# A Nanobody Against an HPF/RaiA Family Protein: A Study of Side Chains at an Interface

The target is a ribosome-associated protein of the HPF/RaiA family from the bacterium Microbulbifer; the chain studied may be one domain of it. Proteins of this family bind ribosomes and help to keep them inactive. The binder is a nanobody of 119 residues. Both chains are numbered sequentially from their first residue, so the nanobody numbers follow no antibody scheme.

Target sequence: MKIQVNTDRTIEGNESLEEHTREILERILKHFTEKITRMEVHLGEKRSADHGDIMETHCMLEVRVAGMQPVAVNDSATTLDQAVTGAARKMESMLESEFGRLGR

Starting nanobody: QVQLQESGGGLVQAGGSLRLSCAASGITLSKYTVAWYRQTPGKQRERIAIINRKGEIEYVDSVKGRFTISRDDAKNTMYLQMNSLIPEDTAVYYCNLLRITLSSRTQFWGRGTQVTVSS

This is the structural model for those sequences.
């Protein structure tokens, strides 16, 4: 499973950030790791939809599974850890639904 | 105690230039990404320029080629050079420090300085 981590100018990418992001994704998505071929993670800041003067930390997570269209989720939170964790849990729920519907 | 003090604002004719400064105290500027924001009455505060600790810079399209952000970490000061000013640049300008880590988000704001561009 390949994981690519991208950051915007407000977040300095480094090996520690990449490794920690991988650890979170692998732990939460552990039941799907053999089916997932690639993950793409985008970290940055995004203006709050409900509070336009407030900037939040944002994670977009795209997952590729062989034989499926790519799936993407988004989450925003105060910290990077929370944003990544939230996105991973949304992806877990989405994949559980997709594999349950397909009988897998 | 952290304080950010903007200076260099004021009234200028269209086509003119201003240089804004933001001096930081109680904090080490080199640990932060620095940015300039501006706000007109009734609108959301807009980030117009940013420079991170690696020196990577980004501008919004409306100021590209006219504004230059810089930082002098040795003097604990950041700057915004504003050239070819137009009346639409009239706003309160704020300096901003930001540090985002895995577990925290730390941010400081200046009090703002008024820039008024007359036609």
């Amino acid at each position: 499973m390949k994981i690519q981590v991208n950051t915007d100018r407000t977040i300095e990418g480094n090996e520690s950030l990449e490794e920690h992001t991988r650890e979170i994704l692998e732990r939460i998505l552990k039941h799907f790791t053999e089916k997932i071929t690639r993950m793409e993670v985008h970290l940055g800041e995004k203006r709050s939809a409900d509070h336009g003067d407030i900037m939040e930390t944002h994670c977009m997570l795209e997952v590729r599974v062989a034989g499926m269209q790519p799936v993407a989720v988004n989450d925003s939170a105060t910290t990077l850890d929370q944003a990544v964790t939230g996105a991973a849990r949304k992806m877990e729920s989405m994949l559980e639904s997709e594999f349950g519907r397909l009988g897998r | 105690q952290v304080q950010l003090q903007e200076s260099g604002g004021g009234l200028v004719q269209a086509g003119g230039s201003l240089r804004l400064s933001c001096a930081a105290s109680g904090i080490t500027l080199s640990k932060y990404t620095v940015a300039w924001y501006r706000q007109t009455p009734g609108k959301q505060r807009e980030r117009i320029a940013i420079i991170n600790r690696k020196g990577e810079i980004e501008y919004v399209d409306s100021v590209k080629g006219r504004f230059t952000i810089s930082r002098d970490d040795a003097k604990n000061t950041m700057y915004l050079q504003m050239n070819s000013l137009i009346p639409e640049d009239t706003a309160v300008y704020y300096c901003n420090l930001l540090r985002i880590t895995l577990s925290s988000r730390t941010q400081f704001w200046g009090r703002g300085t008024q820039v008024t561009v007359s036609s």

All structures and outcomes here were computed, not measured: the verdicts rest on predicted interfaces, and no affinity was determined in the laboratory.

The site on the target combines helix, strand and loop. In the starting model, CDR3 of the nanobody did much of the work. Its Leu102 lay against target Leu17 and His20 and paired backbone to backbone with target Leu80 and Asp81. Ile100 sat against Ile11, Glu45 and Leu80 of the target, while Arg105 formed a salt bridge with target Glu45. CDR2 faced the target loop at Arg9 to Glu12, and framework Arg47 also paired with Glu45. This design was the first reference.

Round 1. The replacement was I57V, in CDR2. Ile57 made only slight contact with target Arg9. Predicted affinity was about the same, and the reference stayed as it was. Val57 touched Arg9 just as lightly, although the backbone hydrogen bond from binder Arg53 to target Glu12 was no longer modelled. Removing one carbon from a side chain at the margin probably matters little.

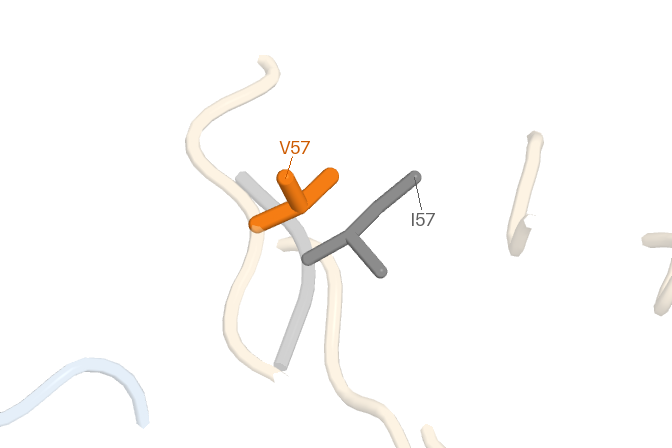
Close-up of I57V, with the old side chain in gray and the new one in orange; no target residue, which would be blue, is close enough to be drawn. Each close-up shows one of several predicted models, with close polar atoms joined by dashes; the text follows the consensus of the predictions, so the two can differ.

Round 2. Next came L102P, in CDR3. Leu102 packed on target Leu17 and His20 and shared backbone hydrogen bonds with Leu80 and Asp81. The replacement was predicted to bind worse and was not kept. Pro102 could not be placed reliably, so its contacts are unknown. Proline is rigid and lacks the backbone N–H of other residues, which probably suits this backbone-paired position poorly.

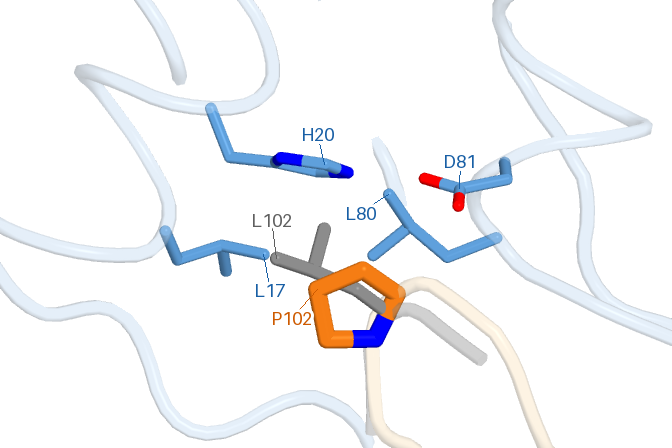
Close-up of L102P, with target residues Leu17, His20, Leu80 and Asp81.

Round 3. The same position was tested with L102I, again replacing the leucine that met Leu17 and His20 and paired with Leu80 and Asp81. Computed binding was essentially unchanged, and the reference stood. Ile102 kept the backbone pairing and both side-chain contacts, and added packing on target Asp81. The two side chains are equal in size and similarly greasy, a likely reason for the tie.

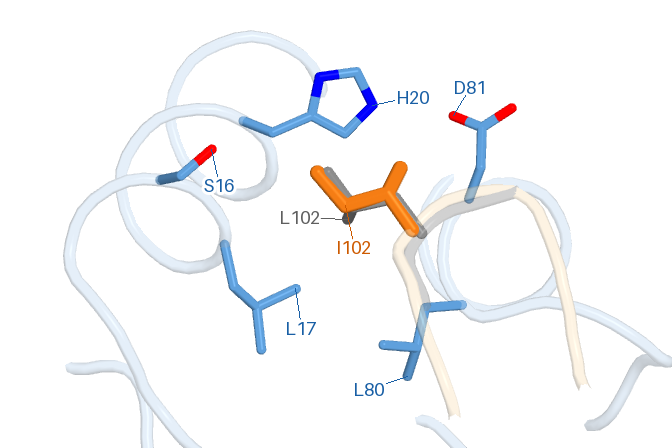
Close-up of L102I, with target residues Ser16, Leu17, His20, Leu80 and Asp81.

Round 4. In CDR2, the replacement was N52I. The side chain of Asn52 hydrogen-bonded to the backbone of target Arg9. The variant underperformed the reference in silico and was set aside. Ile52 had no dependable modelled position. Whatever its placement, an isoleucine side chain cannot form hydrogen bonds, so the loss of that polar link is a plausible cause.

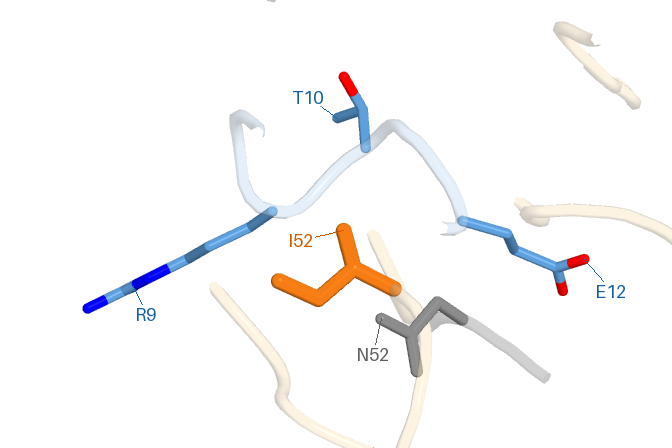
Close-up of N52I, with target residues Arg9, Thr10 and Glu12.

Round 5. S104P changed a CDR3 residue whose contact with target Thr79 was marginal. It was expected to be a weaker binder, and the reference was retained. Pro104 could not be positioned with confidence. Since Ser104 contributed so little directly, the harm may have come from proline's rigidity disturbing the loop, though the model cannot confirm this.

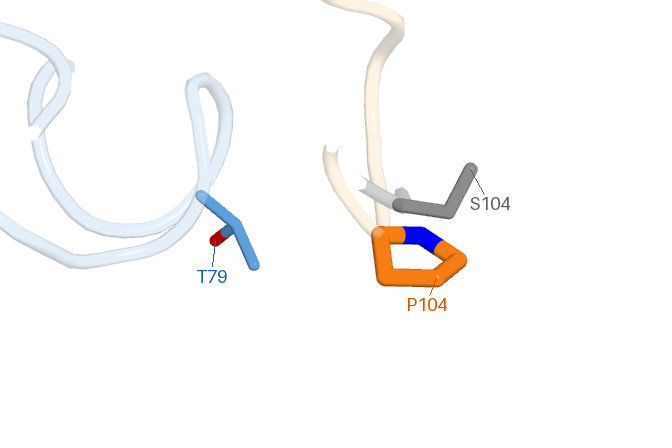
Close-up of S104P, with target residue Thr79.

Round 6. R105D reversed a charge in CDR3. Arg105 formed a salt bridge with target Glu45, hydrogen-bonded through its side chain to the backbone of Met55, and packed on Met55. Predicted affinity was far lower, and the replacement was dropped. No trustworthy position emerged for Asp105. A negative side chain cannot form a salt bridge with Glu45 and should be repelled by it, which fits the size of the fall.

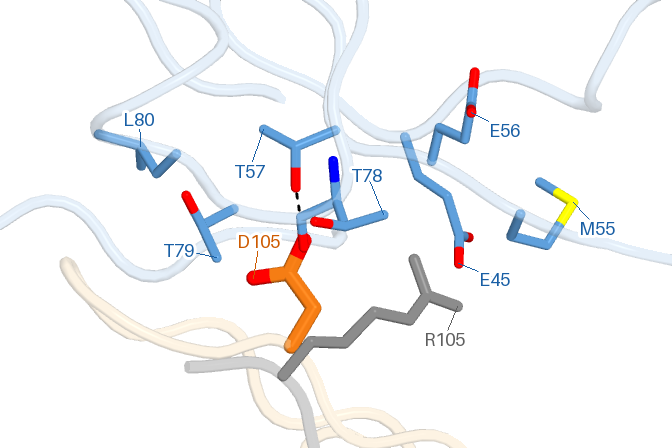
Close-up of R105D, with target residues Glu45, Met55, Glu56, Thr57, Thr78, Thr79 and Leu80.

Round 7. L102F returned to the leucine seated on target Leu17 and His20 and backbone-paired with Leu80 and Asp81. This variant outperformed the reference in silico and became the new reference, so Phe102 was carried forward. Phe102 kept the pairing and the earlier contacts while also reaching Thr21, Ile24, Leu80 and Asp81 with its side chain. Binder Ile100 gained packing on target Thr57, and the Arg53 backbone bond to Glu12 was lost. The larger aromatic ring probably covers more of the target's helical surface.

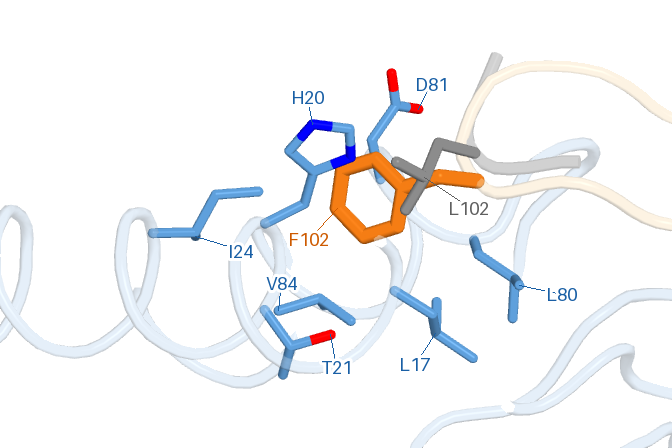
Close-up of L102F, with target residues Leu17, His20, Thr21, Ile24, Leu80, Asp81 and Val84.

Round 8. N52I was tried again, now beside Phe102. Asn52 packed on target Arg9 and hydrogen-bonded to its backbone. Computed binding went down once more, and Asn52 stayed. This time Ile52 was placed, packing on Arg9 and Thr10, but the hydrogen bond was gone. Binder Ile50 and Leu98 lost their packing on Thr10, and Phe102 lost Leu17. The added greasy contact apparently did not repay these losses.

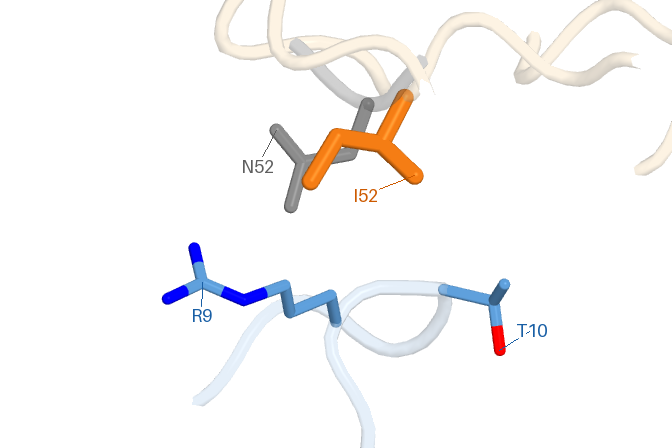
Close-up of N52I in the Phe102 background, with target residues Arg9 and Thr10.

Round 9. Two replacements came together, I57D/S103N. Ile57 grazed target Arg9, and Ser103 grazed Thr79 and Asp81. Predicted affinity hardly moved, and neither change was kept. Asp57 formed a backbone hydrogen bond to Arg9, while Asn103 touched its neighbors as lightly as serine had. Arg105 gained a hydrogen bond to target Thr57, but Asn52 lost its bond to Arg9 and Ile100 its packing on Thr57. Gains and losses may have canceled; the pair cannot be separated.

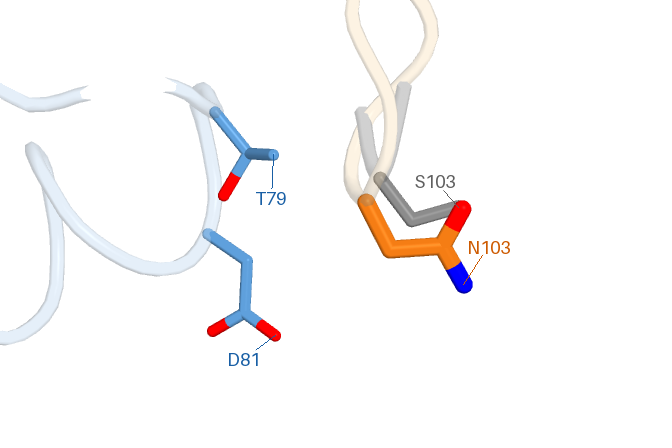
Close-up of S103N, with target residues Thr79 and Asp81.

Round 10. L98G removed a CDR3 side chain that packed on target Thr10. The variant was predicted to bind about as well as the reference, which did not change. Gly98 made no lasting contact with the target. The packing of Leu98 on Thr10 therefore seems to have been worth little, perhaps because it was a single contact with a small residue.

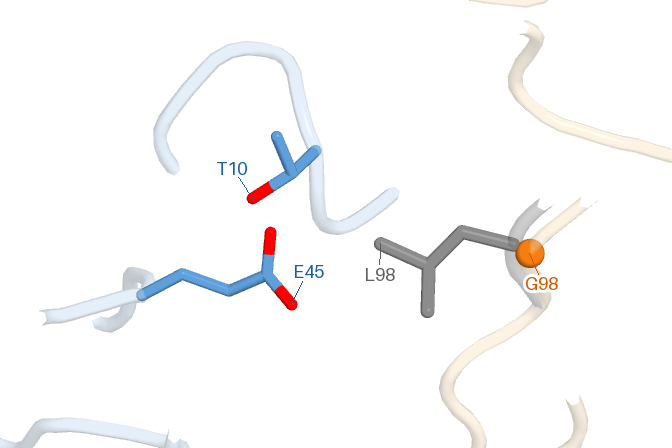
Close-up of L98G, with target residues Thr10 and Glu45.

Round 11. T101G trimmed another CDR3 residue, one that only brushed target Leu80. Predicted affinity was again level, and Thr101 was retained. Gly101 met Leu80 just as lightly. Around it, binder Ser103 gained a hydrogen bond to Asp81 and Arg105 one to Thr57, while Ile100 lost its packing on Thr57. The side chain at 101 had little contact to lose, consistent with the result.

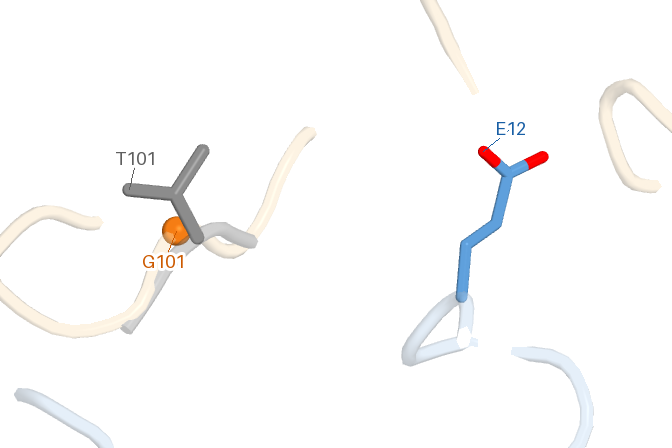
Close-up of T101G, with target residue Glu12.

Round 12. T33V/S103D paired a CDR1 change with one in CDR3. Thr33 lightly touched target Arg9 and Thr10; Ser103 lightly touched Thr79 and Asp81. In silico the double variant matched the reference, and neither replacement was adopted. Val33 packed on Thr10, but Asp103 kept only a faint contact with Thr79, and Ile100 and Phe102 lost their packing on Thr57 and Thr21. A negative side chain has little reason to settle near target Asp81, though the separate effects are unknown.

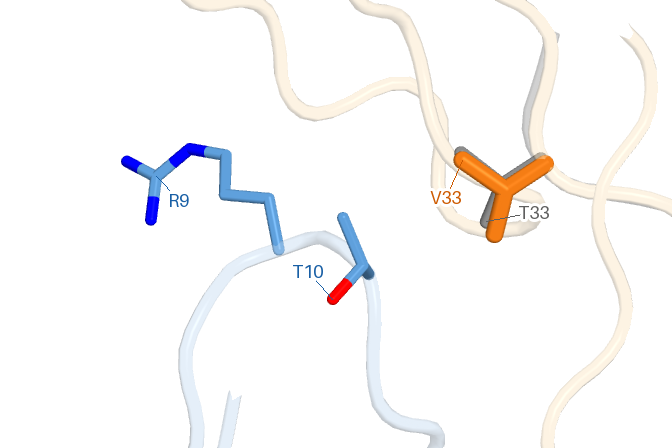
Close-up of T33V, with target residues Arg9 and Thr10.

Round 13. S103Y placed a large aromatic side chain where Ser103 had only grazed target Thr79 and Asp81. It was expected to be a stronger binder than the reference and replaced it, so Tyr103 joined Phe102 in the design. Tyr103 packed on His20 and Asp81, although Phe102 gave up its contact with Leu17. The likely benefit is size and aromatic surface, which serine lacks.

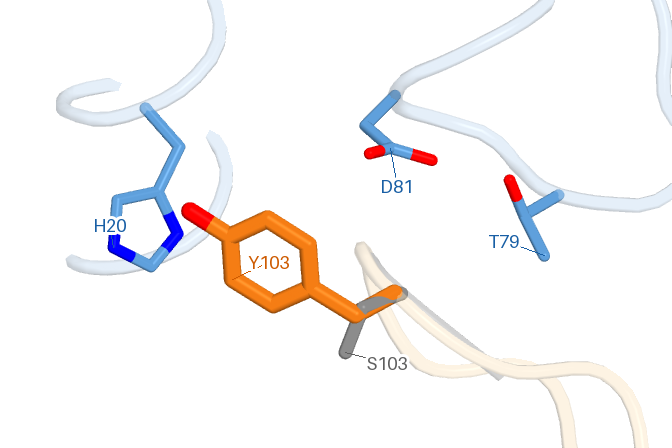
Close-up of S103Y, with target residues His20, Thr79 and Asp81.

Round 14. F102A cut back the phenylalanine that packed on target His20, Thr21, Ile24, Leu80 and Asp81. Predicted affinity was far lower, and Phe102 remained. Ala102 retained the backbone pairing with Leu80 and Asp81, but its side chain packed only on His20. Elsewhere, Asn52 lost its bond to Arg9, Ile100 its packing on Leu80, and Arg45 a backbone bond to Asp53; new contacts by Gln44 and Ile50 did not compensate. The missing bulk is the probable cause, since the pairing survived.

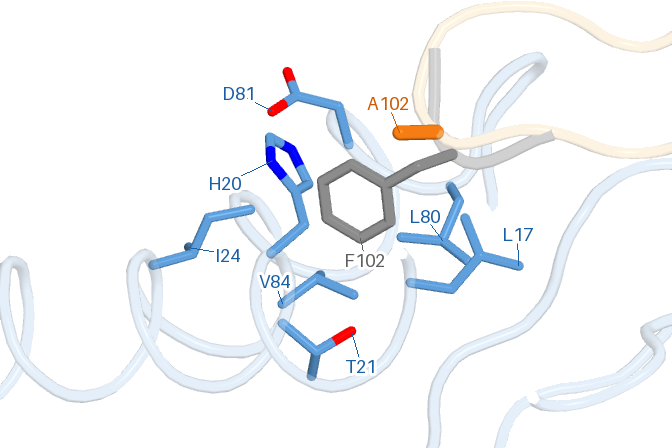
Close-up of F102A, with target residues Leu17, His20, Thr21, Ile24, Leu80, Asp81 and Val84.

Round 15. I100S/F102M altered two CDR3 residues at once. Ile100 packed on target Ile11, Glu45, Thr57 and Leu80; Phe102 covered His20, Thr21, Ile24, Leu80 and Asp81. Computed binding dropped steeply, and both original residues stayed. Ser100 made only glancing contacts, whereas Met102 still packed on Leu17, His20, Leu80 and Asp81 and kept the backbone pairing. Losing greasy surface at 100 is a reasonable suspect, but the blame cannot be divided.

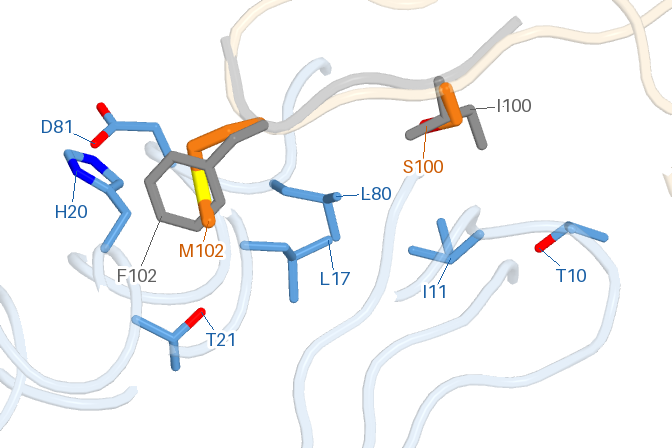
Close-up of I100S/F102M, with target residues Thr10, Ile11, Leu17, His20, Thr21, Leu80 and Asp81.

Round 16. T33V/I50Y changed CDR1 and CDR2 together. Thr33 barely met target Arg9 and Thr10, while Ile50 packed on Thr10. The double variant was predicted to bind better, and both replacements entered the reference. Val33 packed on Thr10, and Tyr50 packed on both Arg9 and Thr10; Leu98 lost its contact with Thr10. The broader tyrosine may account for some of the gain, but neither change was tested alone here.

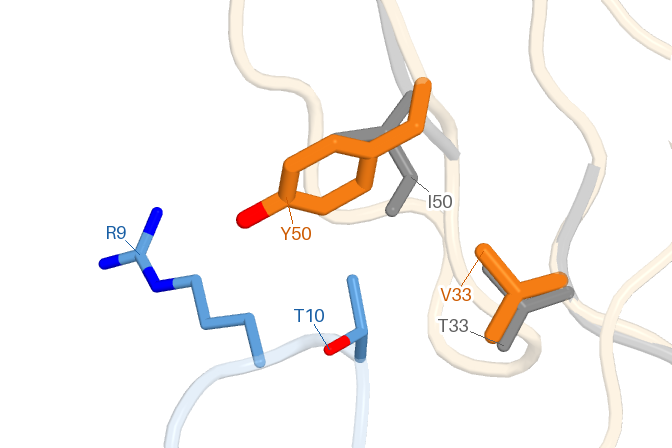
Close-up of T33V/I50Y, with target residues Arg9 and Thr10.

Round 17. L29I affected a CDR1 residue with no stable contact to the target. Predicted affinity was practically unchanged, and Leu29 was kept. Ile29 did not reach the target either, although the salt bridge between binder Glu56 and target Arg9 disappeared from the model. Swapping similar side chains away from the interface would be expected to do little.

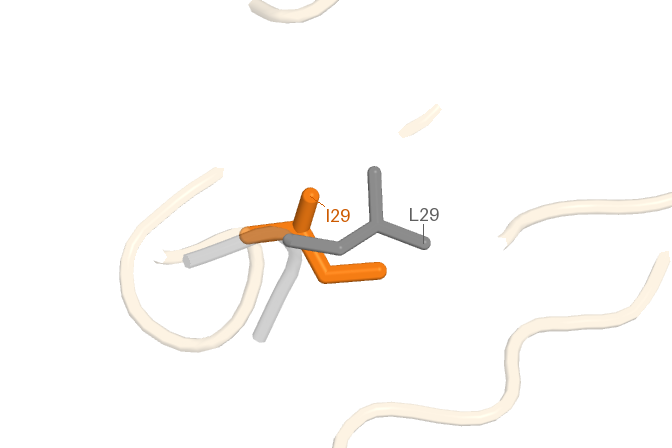
Close-up of L29I, where no target residue is close enough to be drawn.

Round 18. R53T removed a CDR2 arginine that formed a salt bridge with target Glu12. The variant ranked level with the reference in silico, so Arg53 remained. Thr53 made no steady contact with the target. The lost charge pair was apparently worth little, possibly because freeing charged groups from water offsets much of what pairing gains.

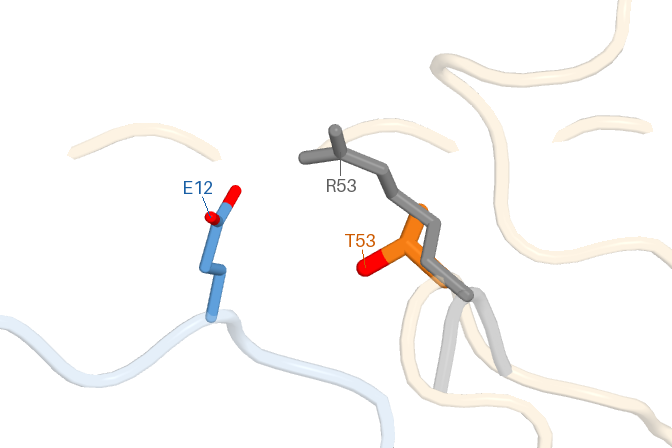
Close-up of R53T, with target residue Glu12.

The best design overall was the reference set in round 16, carrying T33V, I50Y, L102F and S103Y. Its predicted affinity was far higher than that of the starting nanobody, though the modelled interface is only moderately certain.

Final nanobody: QVQLQESGGGLVQAGGSLRLSCAASGITLSKYVVAWYRQTPGKQRERIAYINRKGEIEYVDSVKGRFTISRDDAKNTMYLQMNSLIPEDTAVYYCNLLRITFYSRTQFWGRGTQVTVSS

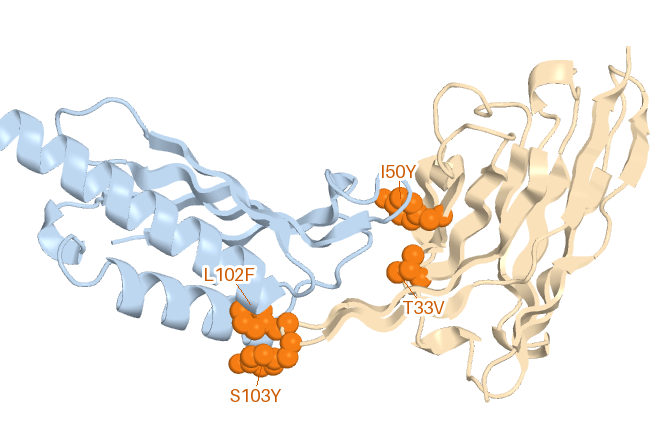
The whole final complex, with the target in pale blue, the nanobody in pale orange and the side chains that differ from the start shown as orange spheres.

What this target wants, as far as the predictions favor anything, is a broad aromatic side chain at position 102, set against His20, Thr21, Ile24, Leu80 and Asp81. Leucine and isoleucine were serviceable there, alanine was far too small, and proline was unfavorable. Position 103 favors tyrosine over serine, while asparagine and aspartate showed no benefit in paired tests. Position 105 needs positive charge opposite Glu45; aspartate should be avoided. Position 52 favors asparagine, whose side chain can bond to the Arg9 backbone, over isoleucine. Valine at 33 with tyrosine at 50 is favored as a pair near Arg9 and Thr10, and a greasy residue at 100 is probably worth keeping, though it was tested only alongside a change at 102. Proline at 104 is best avoided. Positions 29, 53, 57, 98 and 101 tolerated the changes tried, so they seem to offer freedom more than affinity.